# Side-chain swaps in a minibinder against a KOW domain-containing protein

The target is a KOW domain-containing protein from Sar.

Target sequence: MKTHIEVSSQRRKGRRAQLGAPSNLRYKLMSAHLSKDLRKKYNVRALPVRKDDEVTVVRGTHKGTKGKVSSVYRKRWVIQIEKLTRTKANGMPYQIPIRPSQCIITKPYLNEDRKQLLARKASAKVSTKGKGEKHTTESTKKAD

Starting binder sequence: DVPRLMERVHRIVERLSRRGASERVVYRSLRRVLRRASRSERREFLRIVRAADDRDYVVIRMLRRILRELQ

Here is the predicted structure of the unmutated complex.
């Protein structure tokens, strides 16, 4: 008698499908942390960055810059912030690319989708509330 | 640089996902690419993966584990 060949395969979750759509990875990796106050307010640590989010650059050459996100280039893995430009040697202005990991979100753009996203992330996080932040030594000092 | 590393990782996931590759094959491929990156690139990429904050997504979990192991 055959034991498990086809039944076992059909009962497992499609592990191959767990990789999901490749664009989902870009979306998730283009995330920035929320400010301390916002993390407490929403019980969410980070969000995927989108246009019109207000961010503060906290790492790199442009540390201290605040502004609204003007563009999100997921293919290039960078964002552009309004008023953060540089003039090239040929006189042409260009937007300085900033990585989302170098930023914190100080004021998220809120539409219905974003509010639902925040609610979903907050709900999912409830089960991990007891797992406090034990790995904070790397983030306790300026990491310039 | 880190954006180029991220793009390479994404292309591997895209290709292997399309081919129906197992998690084991994906893990090995990602580890190979990440091992060749510089220590500073891996450190920054780990910061990015932590910000994604999605432990239920298998690719994020793989990246997090690999980057921690290679530290």
């Amino acid at each position: 008698m055959k034991t498990h060949i086809e039944v076992s395969s059909q009962r497992r979750k499609g592990r191959r499908a767990q990789l999901g759509a490749p664009s989902n990875l870009r979306y998730k990796l283009m995330s920035a942390h929320l400010s301390k106050d916002l993390r407490k307010k929403y019980n969410v640590r980070a969000l995927p960055v989108r246009k019109d989010d207000e961010v503060t650059v906290v790492r790199g050459t442009h540390k201290g810059t605040k502004g609204k996100v003007s563009s999100v280039y997921r293919k290039r893995w960078v964002i552009q912030i309004e008023k953060l430009t540089r003039t090239k040697a040929n006189g042409m202005p260009y937007q300085i690319p900033i990585r989302p990991s170098q930023c914190i979100i100080t004021k998220p753009y809120l539409n219905e989708d974003r509010k639902q996203l925040l609610a979903r992330k907050a709900s999912a996080k409830v089960s991990t509330k007891g797992k406090g932040e034990k790995h904070t030594t790397e983030s306790t000092k300026k990491a310039d | 640089d880190v954006p180029r590393l991220m793009e390479r990782v994404h292309r591997i996931v895209e290709r292997l996902s399309r081919r129906g590759a197992s998690e084991r094959v994906v893990y090995r491929s990602l580890r190979r690419v990440l091992r060749r990156a510089s220590r500073s690139e891996r450190r920054e990429f780990l910061r990015i993966v932590r910000a994604a904050d999605d432990r239920d997504y298998v690719v994020i979990r793989m990246l997090r584990r690999i980057l921690r192991e290679l530290q």

All structures here are computed, and the effects on binding are predictions that no experiment has checked.

## R55→E/Y57→N

Both swaps fall in the binder's loop between helices 3 and 4. R55 sits near the target's like-charged R45, while Y57 lies against the target's L19, L25 and K28 and hydrogen-bonds to the L19 backbone.

The pair is expected to help, and this variant becomes the reference, the design on which further swaps are made. E55 has no lasting target contact and N57 only grazes the target's N24, but binder S17 gains a backbone hydrogen bond with target R16. Relief of charge repulsion may outweigh the lost tyrosine contacts, though neither swap can be credited alone.

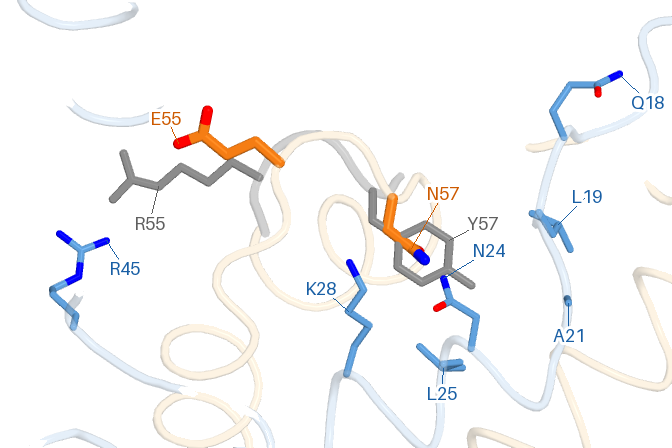
R55→E/Y57→N, with old side chains in gray, new ones in orange, and target residues including L19, N24 and R45 in blue. These views use one predicted model apiece and draw its polar contacts as dashes; a bond that most other predictions lack is treated as absent in the text.

## E7→I/H10→T

On binder helix 1, E7 forms a salt bridge with target R26 and a hydrogen bond with target W77. H10 nestles among the target's P22, L25, R26 and W77, hydrogen-bonding to R26 and the P22 backbone.

Together these swaps are expected to hurt. I7 merely brushes target K75, and T10 keeps only the packing against target L25 and R26. The likely cost is the polar network, which neither branched side chain rebuilds.

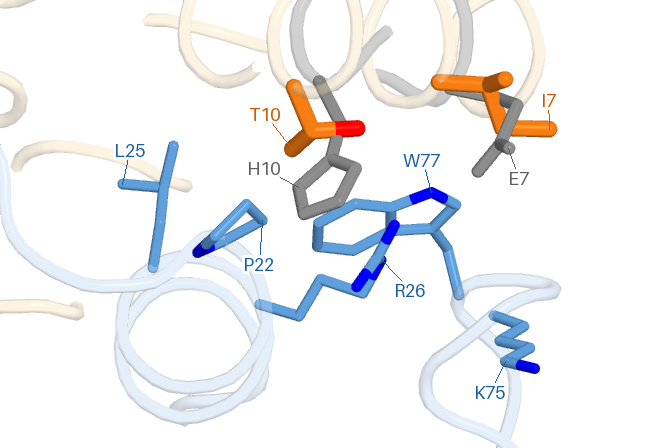
E7→I/H10→T beside target P22, L25, R26, K75 and W77.

## E7→N/E44→K

This variant replaces two binder acids: E7, the partner of target R26 and W77, and E44 on helix 3, which pairs with target R99 and hydrogen-bonds to target S101.

The prediction is that it hurts. N7 hydrogen-bonds to both old partners but cannot form a salt bridge, K44 finds no stable partner, and binder P3 and H10 lose some packing. Removing negative charge opposite two arginines probably explains the setback.

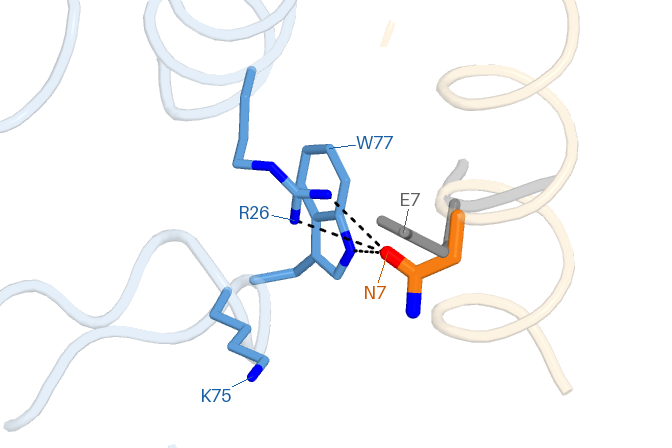
E7→N with target R26, K75 and W77.

## L16→A

L16, on binder helix 1, makes no consistent contact with the target.

Trimming it to alanine is expected to help, and the swap joins the reference. A16 lightly touches target L19, and binder V26 now packs against that leucine, while binder H10 loses its contact with target L25. The smaller side chain may let helices 1 and 2 settle more closely around the target's L19.

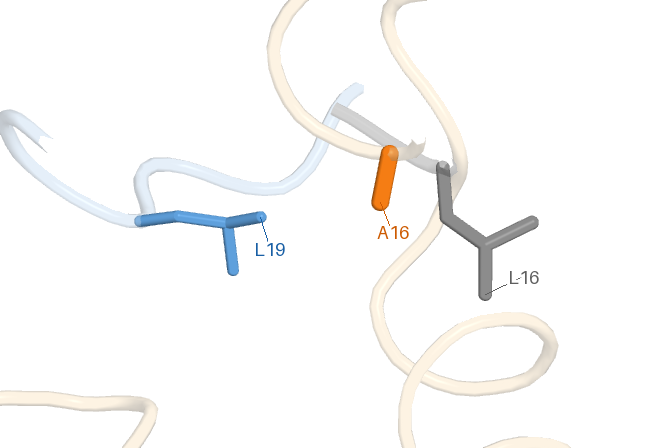
L16→A next to target L19.

## H10→E/R47→E

In the reference, binder H10 contacts the target's P22, R26 and W77. R47, on binder helix 3, rests against target R59 despite their like charges.

This combination is expected to hurt badly. Both new salt bridges form, E10 to target R26 and E47 to target R59, but binder E7 loses its bonds to target R26 and W77, and position 10 no longer reaches the tryptophan. E10 may compete with E7 for one arginine, so an apparently complementary charge could disrupt an existing network.

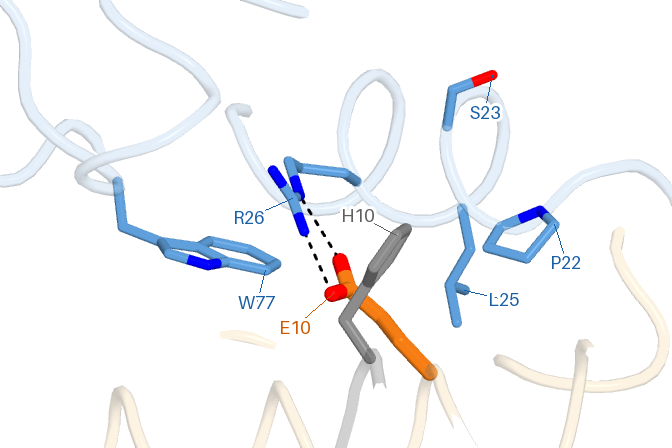
H10→E among target P22, L25, R26 and W77.

## E23→F/F45→V

E23 on binder helix 2 lies against target A17, and F45 on helix 3 just reaches target L29.

Swapping both is expected to hurt. F23 only skims the target's R15 and A17, V45 has no regular target contact, and binder V26 loses its hold on target L19. Thinner packing is a plausible cause, perhaps within the binder as well.

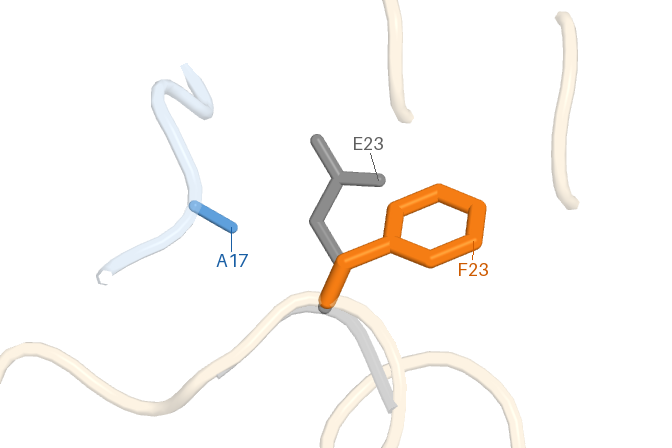
E23→F near target A17.

## E44→D/A51→I

Both positions are on binder helix 3, where E44 bonds to the target's R99 and S101 and A51 touches its S31.

Predicted binding is about unchanged, so the reference stays. I51 spreads across the target's S31, A32, H33 and S101, whereas the shorter D44 scarcely reaches target R99. A packing gain may be cancelling a polar loss.

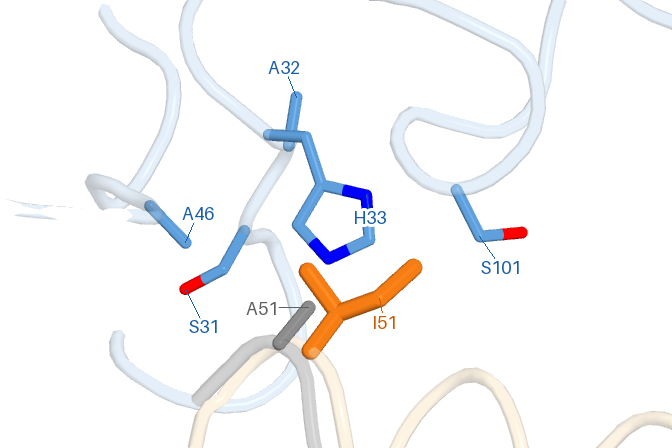
A51→I with target S31, A32, H33 and S101.

## P3→Y

P3, at the start of binder helix 1, rests against target R99.

Tyrosine here is expected to hurt. Y3 touches both W77 and R99 on the target, yet binder E44 loses its hydrogen bond to target S101 and binder A51 leaves target S31. The large ring may make its local contact at the expense of how helix 3 sits.

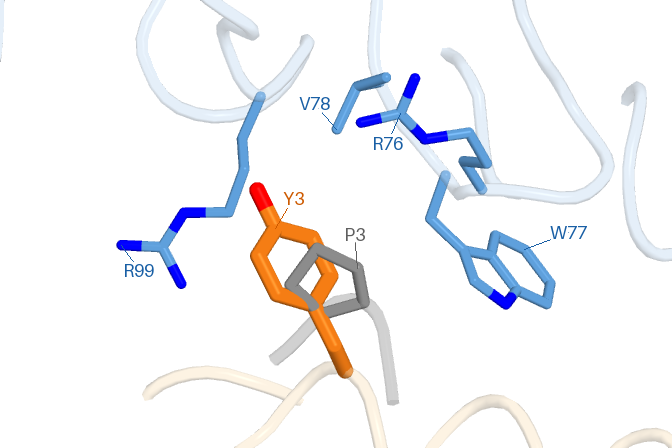
P3→Y beside target R76, W77 and R99.

## P3→K

The same binder proline, with its contact to target R99, now becomes lysine.

This swap, too, is predicted to hurt. K3 lies close to target R76, and binder A51 again parts from target S31. Charge repulsion is a likely contributor, and proline may also simply suit the first turn of the helix.

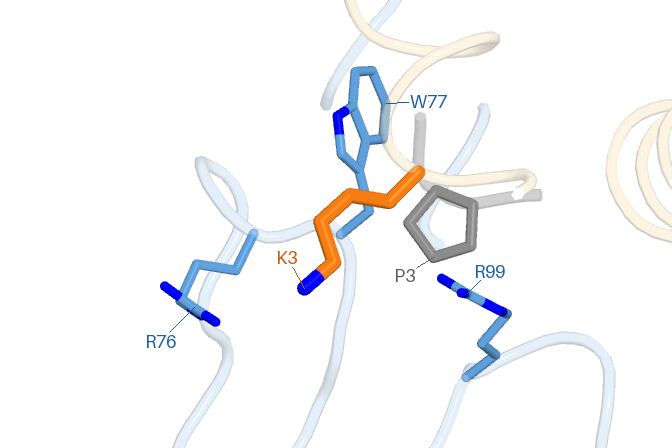
P3→K with target R76, W77 and R99.

## E14→Y

E14, farther along binder helix 1, leans on target P22.

Tyrosine is expected neither to help nor to hurt, and is not kept. Y14 leans on the same proline, which suggests that this contact does not depend on charge.

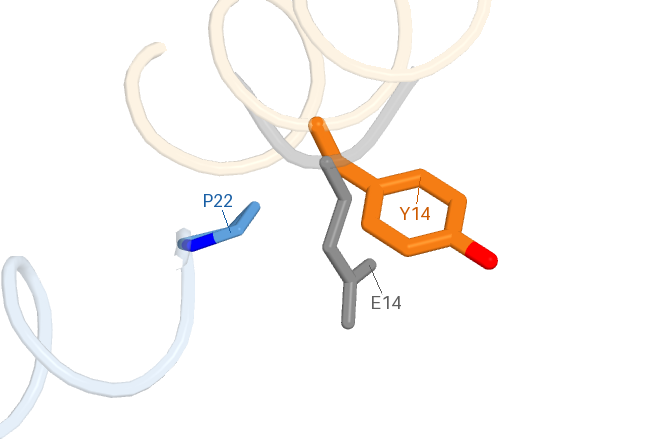
E14→Y next to target P22.

## A51→H/V59→I

Binder A51 touches target S31, while V59 on helix 4 sits against the target's L19 and L25.

The variant is expected to hurt considerably. H51 adds target H33 and I59 keeps both leucines, but the binder shifts on the target, and its H10 loses packing with target P22 and W77 and the hydrogen bond to R26. Extra bulk at either site may push helix 1 out of place.

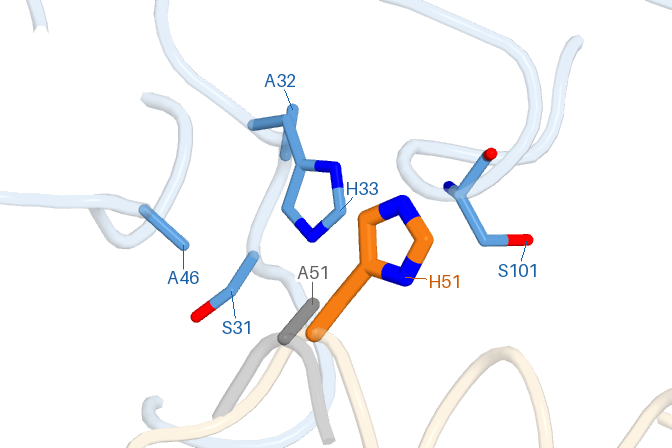
A51→H among target S31, A32, H33 and S101.

## E7→D/F45→L

Binder E7 bonds to the target's R26 and W77, and binder F45 has only a glancing contact with target L29.

Shrinking the two is predicted to hurt. D7 keeps the tryptophan hydrogen bond but loses the salt bridge, and L45 makes no sustained contact. Binder E44 gains a salt bridge with target R59, apparently too little to compensate.

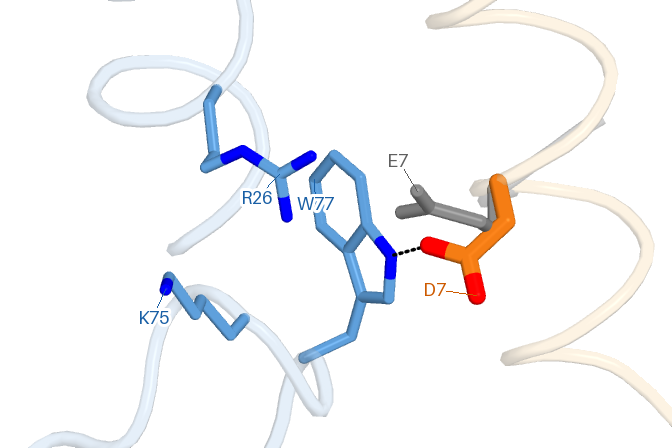
E7→D beside target R26, K75 and W77.

## M6→F

M6, on binder helix 1, packs against target W77.

Phenylalanine is expected to hurt a great deal. F6 still meets the tryptophan, but on helix 3, R47 loses its packing with target R59 and A51 with target S31. A rigid ring probably cannot adapt as methionine does, and the misfit seems to spread across the interface.

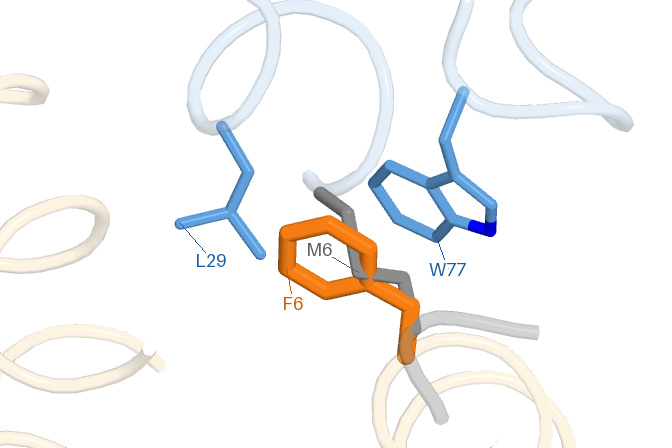
M6→F with target L29 and W77.

## A51→F/I60→R

Binder A51 contacts target S31, and I60 on helix 4 lies against target L25.

These swaps are predicted to hurt severely. F51 meets the target's H33 and S101 instead of S31, R60 has no settled partner, and binder E44 loses its hydrogen bond to target S101. The ring may be too large, or the arginine ill-suited to a hydrophobic site; the variant cannot separate the two.

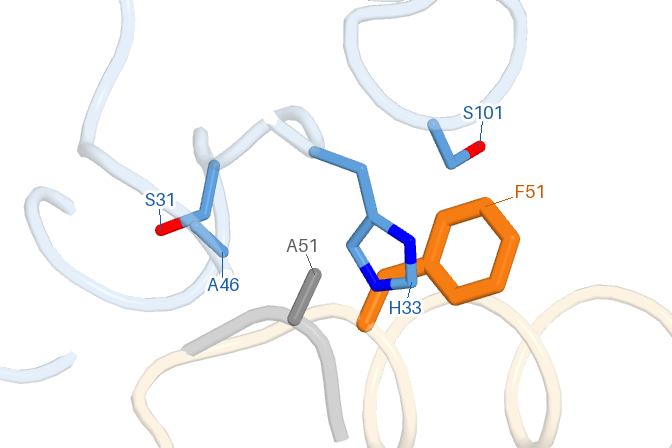
A51→F near target S31, H33, A46 and S101.

## P3→L/R19→Y

These swaps lie at opposite ends of binder helix 1, where P3 touches target R99 and R19 has no persistent target contact.

The expectation is that they hurt. L3 retains the contact with target R99, and Y19 grazes target R16. The contacts do not explain the result, although it fits the other losses on replacing the proline.

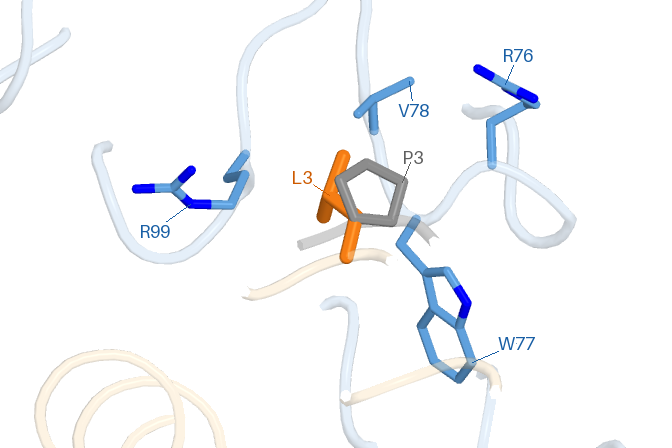
P3→L alongside target R76, W77 and R99.

## E7→D

Here binder E7, which bridges the target's R26 and W77, is shortened with no accompanying swap.

That alone is expected to hurt. D7 again holds the tryptophan hydrogen bond without the salt bridge. Since the charge is unchanged, the likely issue is reach: glutamate's extra methylene lets it serve both partners.

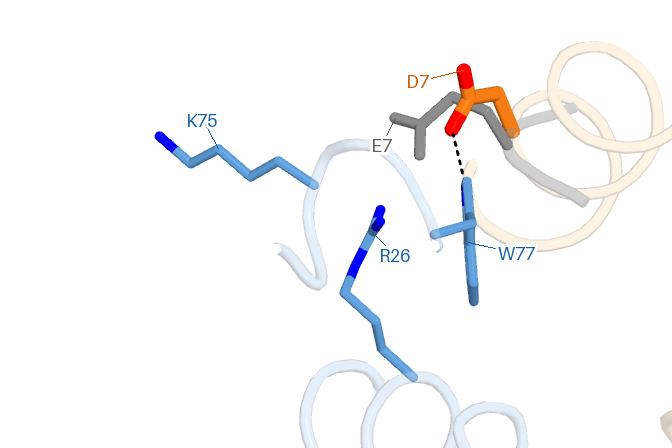
E7→D with target R26, K75 and W77.

## E7→A/D53→E

Binder E7, bonded to target R26 and W77, is changed together with D53, a binder loop residue that just touches target K121.

Little net change in binding is predicted, and neither swap is carried forward. A7 only brushes target W77, but E53 forms a salt bridge with target K121 and hydrogen-bonds to the backbone of target R45 and A46, packing against all three. Given the cost of shortening E7 alone, these new contacts probably offset a loss on helix 1.

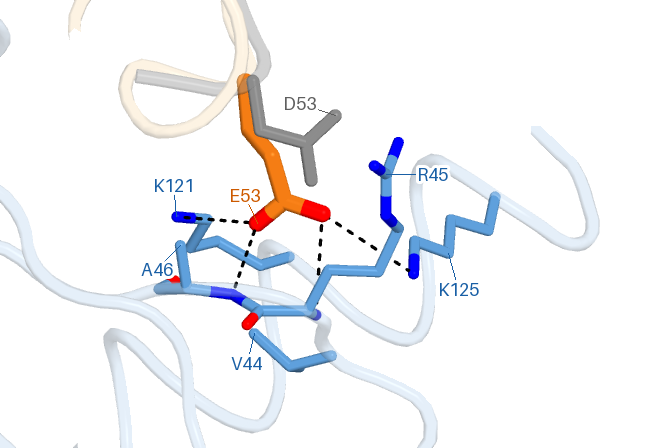
D53→E among target R45, A46 and K121.

## H10→M/A51→I

Binder H10 packs against the target's P22, R26 and W77 and hydrogen-bonds to the first two. Binder A51 touches only target S31.

This pair is expected to help, and it becomes the new reference. M10 gives up the hydrogen bonds but covers the target's P22, L25, R26 and W77, while I51 again spans its S31, A32, H33 and S101. Binder A52 moves from target K28 to L29, and binder P3 leaves target R99. Broader nonpolar packing plausibly outweighs the lost bonds, though neither swap is tested alone.

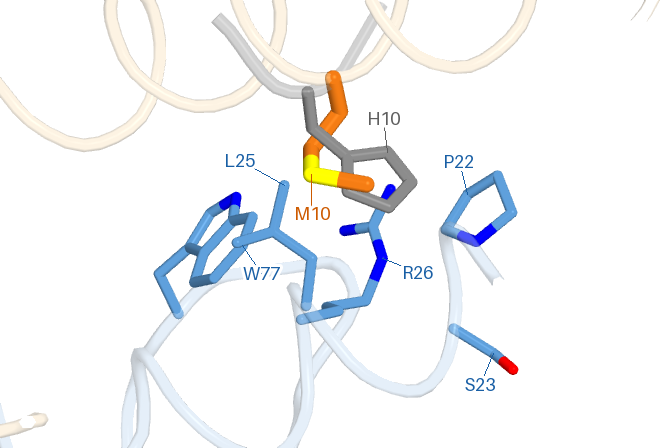
H10→M with target P22, L25, R26 and W77.

## E14→D/D54→E

Binder E14 rests on target P22, and D54 in the binder's loop packs against target K28 and forms a salt bridge with it.

The swaps are expected to make little difference, leaving the reference as it is. D14 keeps the proline contact, and E54 still touches target K28 but pairs with target K121 instead. Trading one lysine for another seems roughly even.

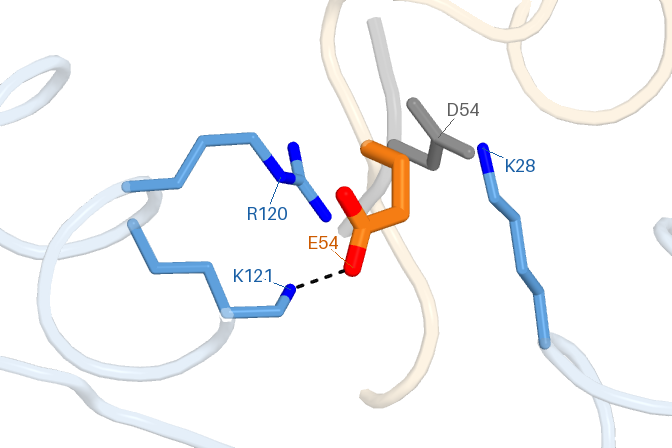
D54→E near target K28, R120 and K121.

## The final design and what the target wants

The best design carries H10→M/L16→A/A51→I/R55→E/Y57→N. It is predicted to bind far better than the starting design, with a confidently modeled interface.

Final binder sequence: DVPRLMERVMRIVERASRRGASERVVYRSLRRVLRRASRSERREFLRIVRIADDEDNVVIRMLRRILRELQ

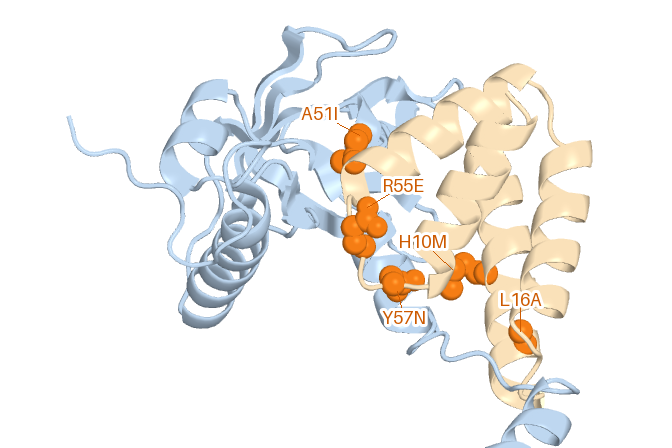
The final complex, with the target in pale blue, the binder in pale orange, and side chains that differ from the start as orange spheres.

The predictions favor flexible or moderately sized nonpolar side chains over the target's L19, P22, L25, L29 and W77. The binder supplies these through M6, M10 and V13 on helix 1, V26 on helix 2, I48 and A52 on helix 3, and V59 and I60 on helix 4. Alanine is preferred to leucine at binder position 16. Isoleucine at 51, favored in combination with M10, extends the packing to the target's S31–H33 strand.

Around this core, the models favor acids that reach the target's basic residues, most clearly glutamate at binder position 7 for target R26 and W77. Binder E44 holds target S101 and D54 pairs with target K28, while the E55/N57 loop avoids a like charge beside target R45. Binder position 14 appears tolerant, and glutamate at 53 is promising but untested alone.

The predictions argue against replacing binder P3, shortening E7 without compensation, or putting phenylalanine at 6. On the weaker evidence of paired swaps, they also disfavor rings at 51, threonine or glutamate at 10, smaller residues at 45, and positive charges at 44 or 60.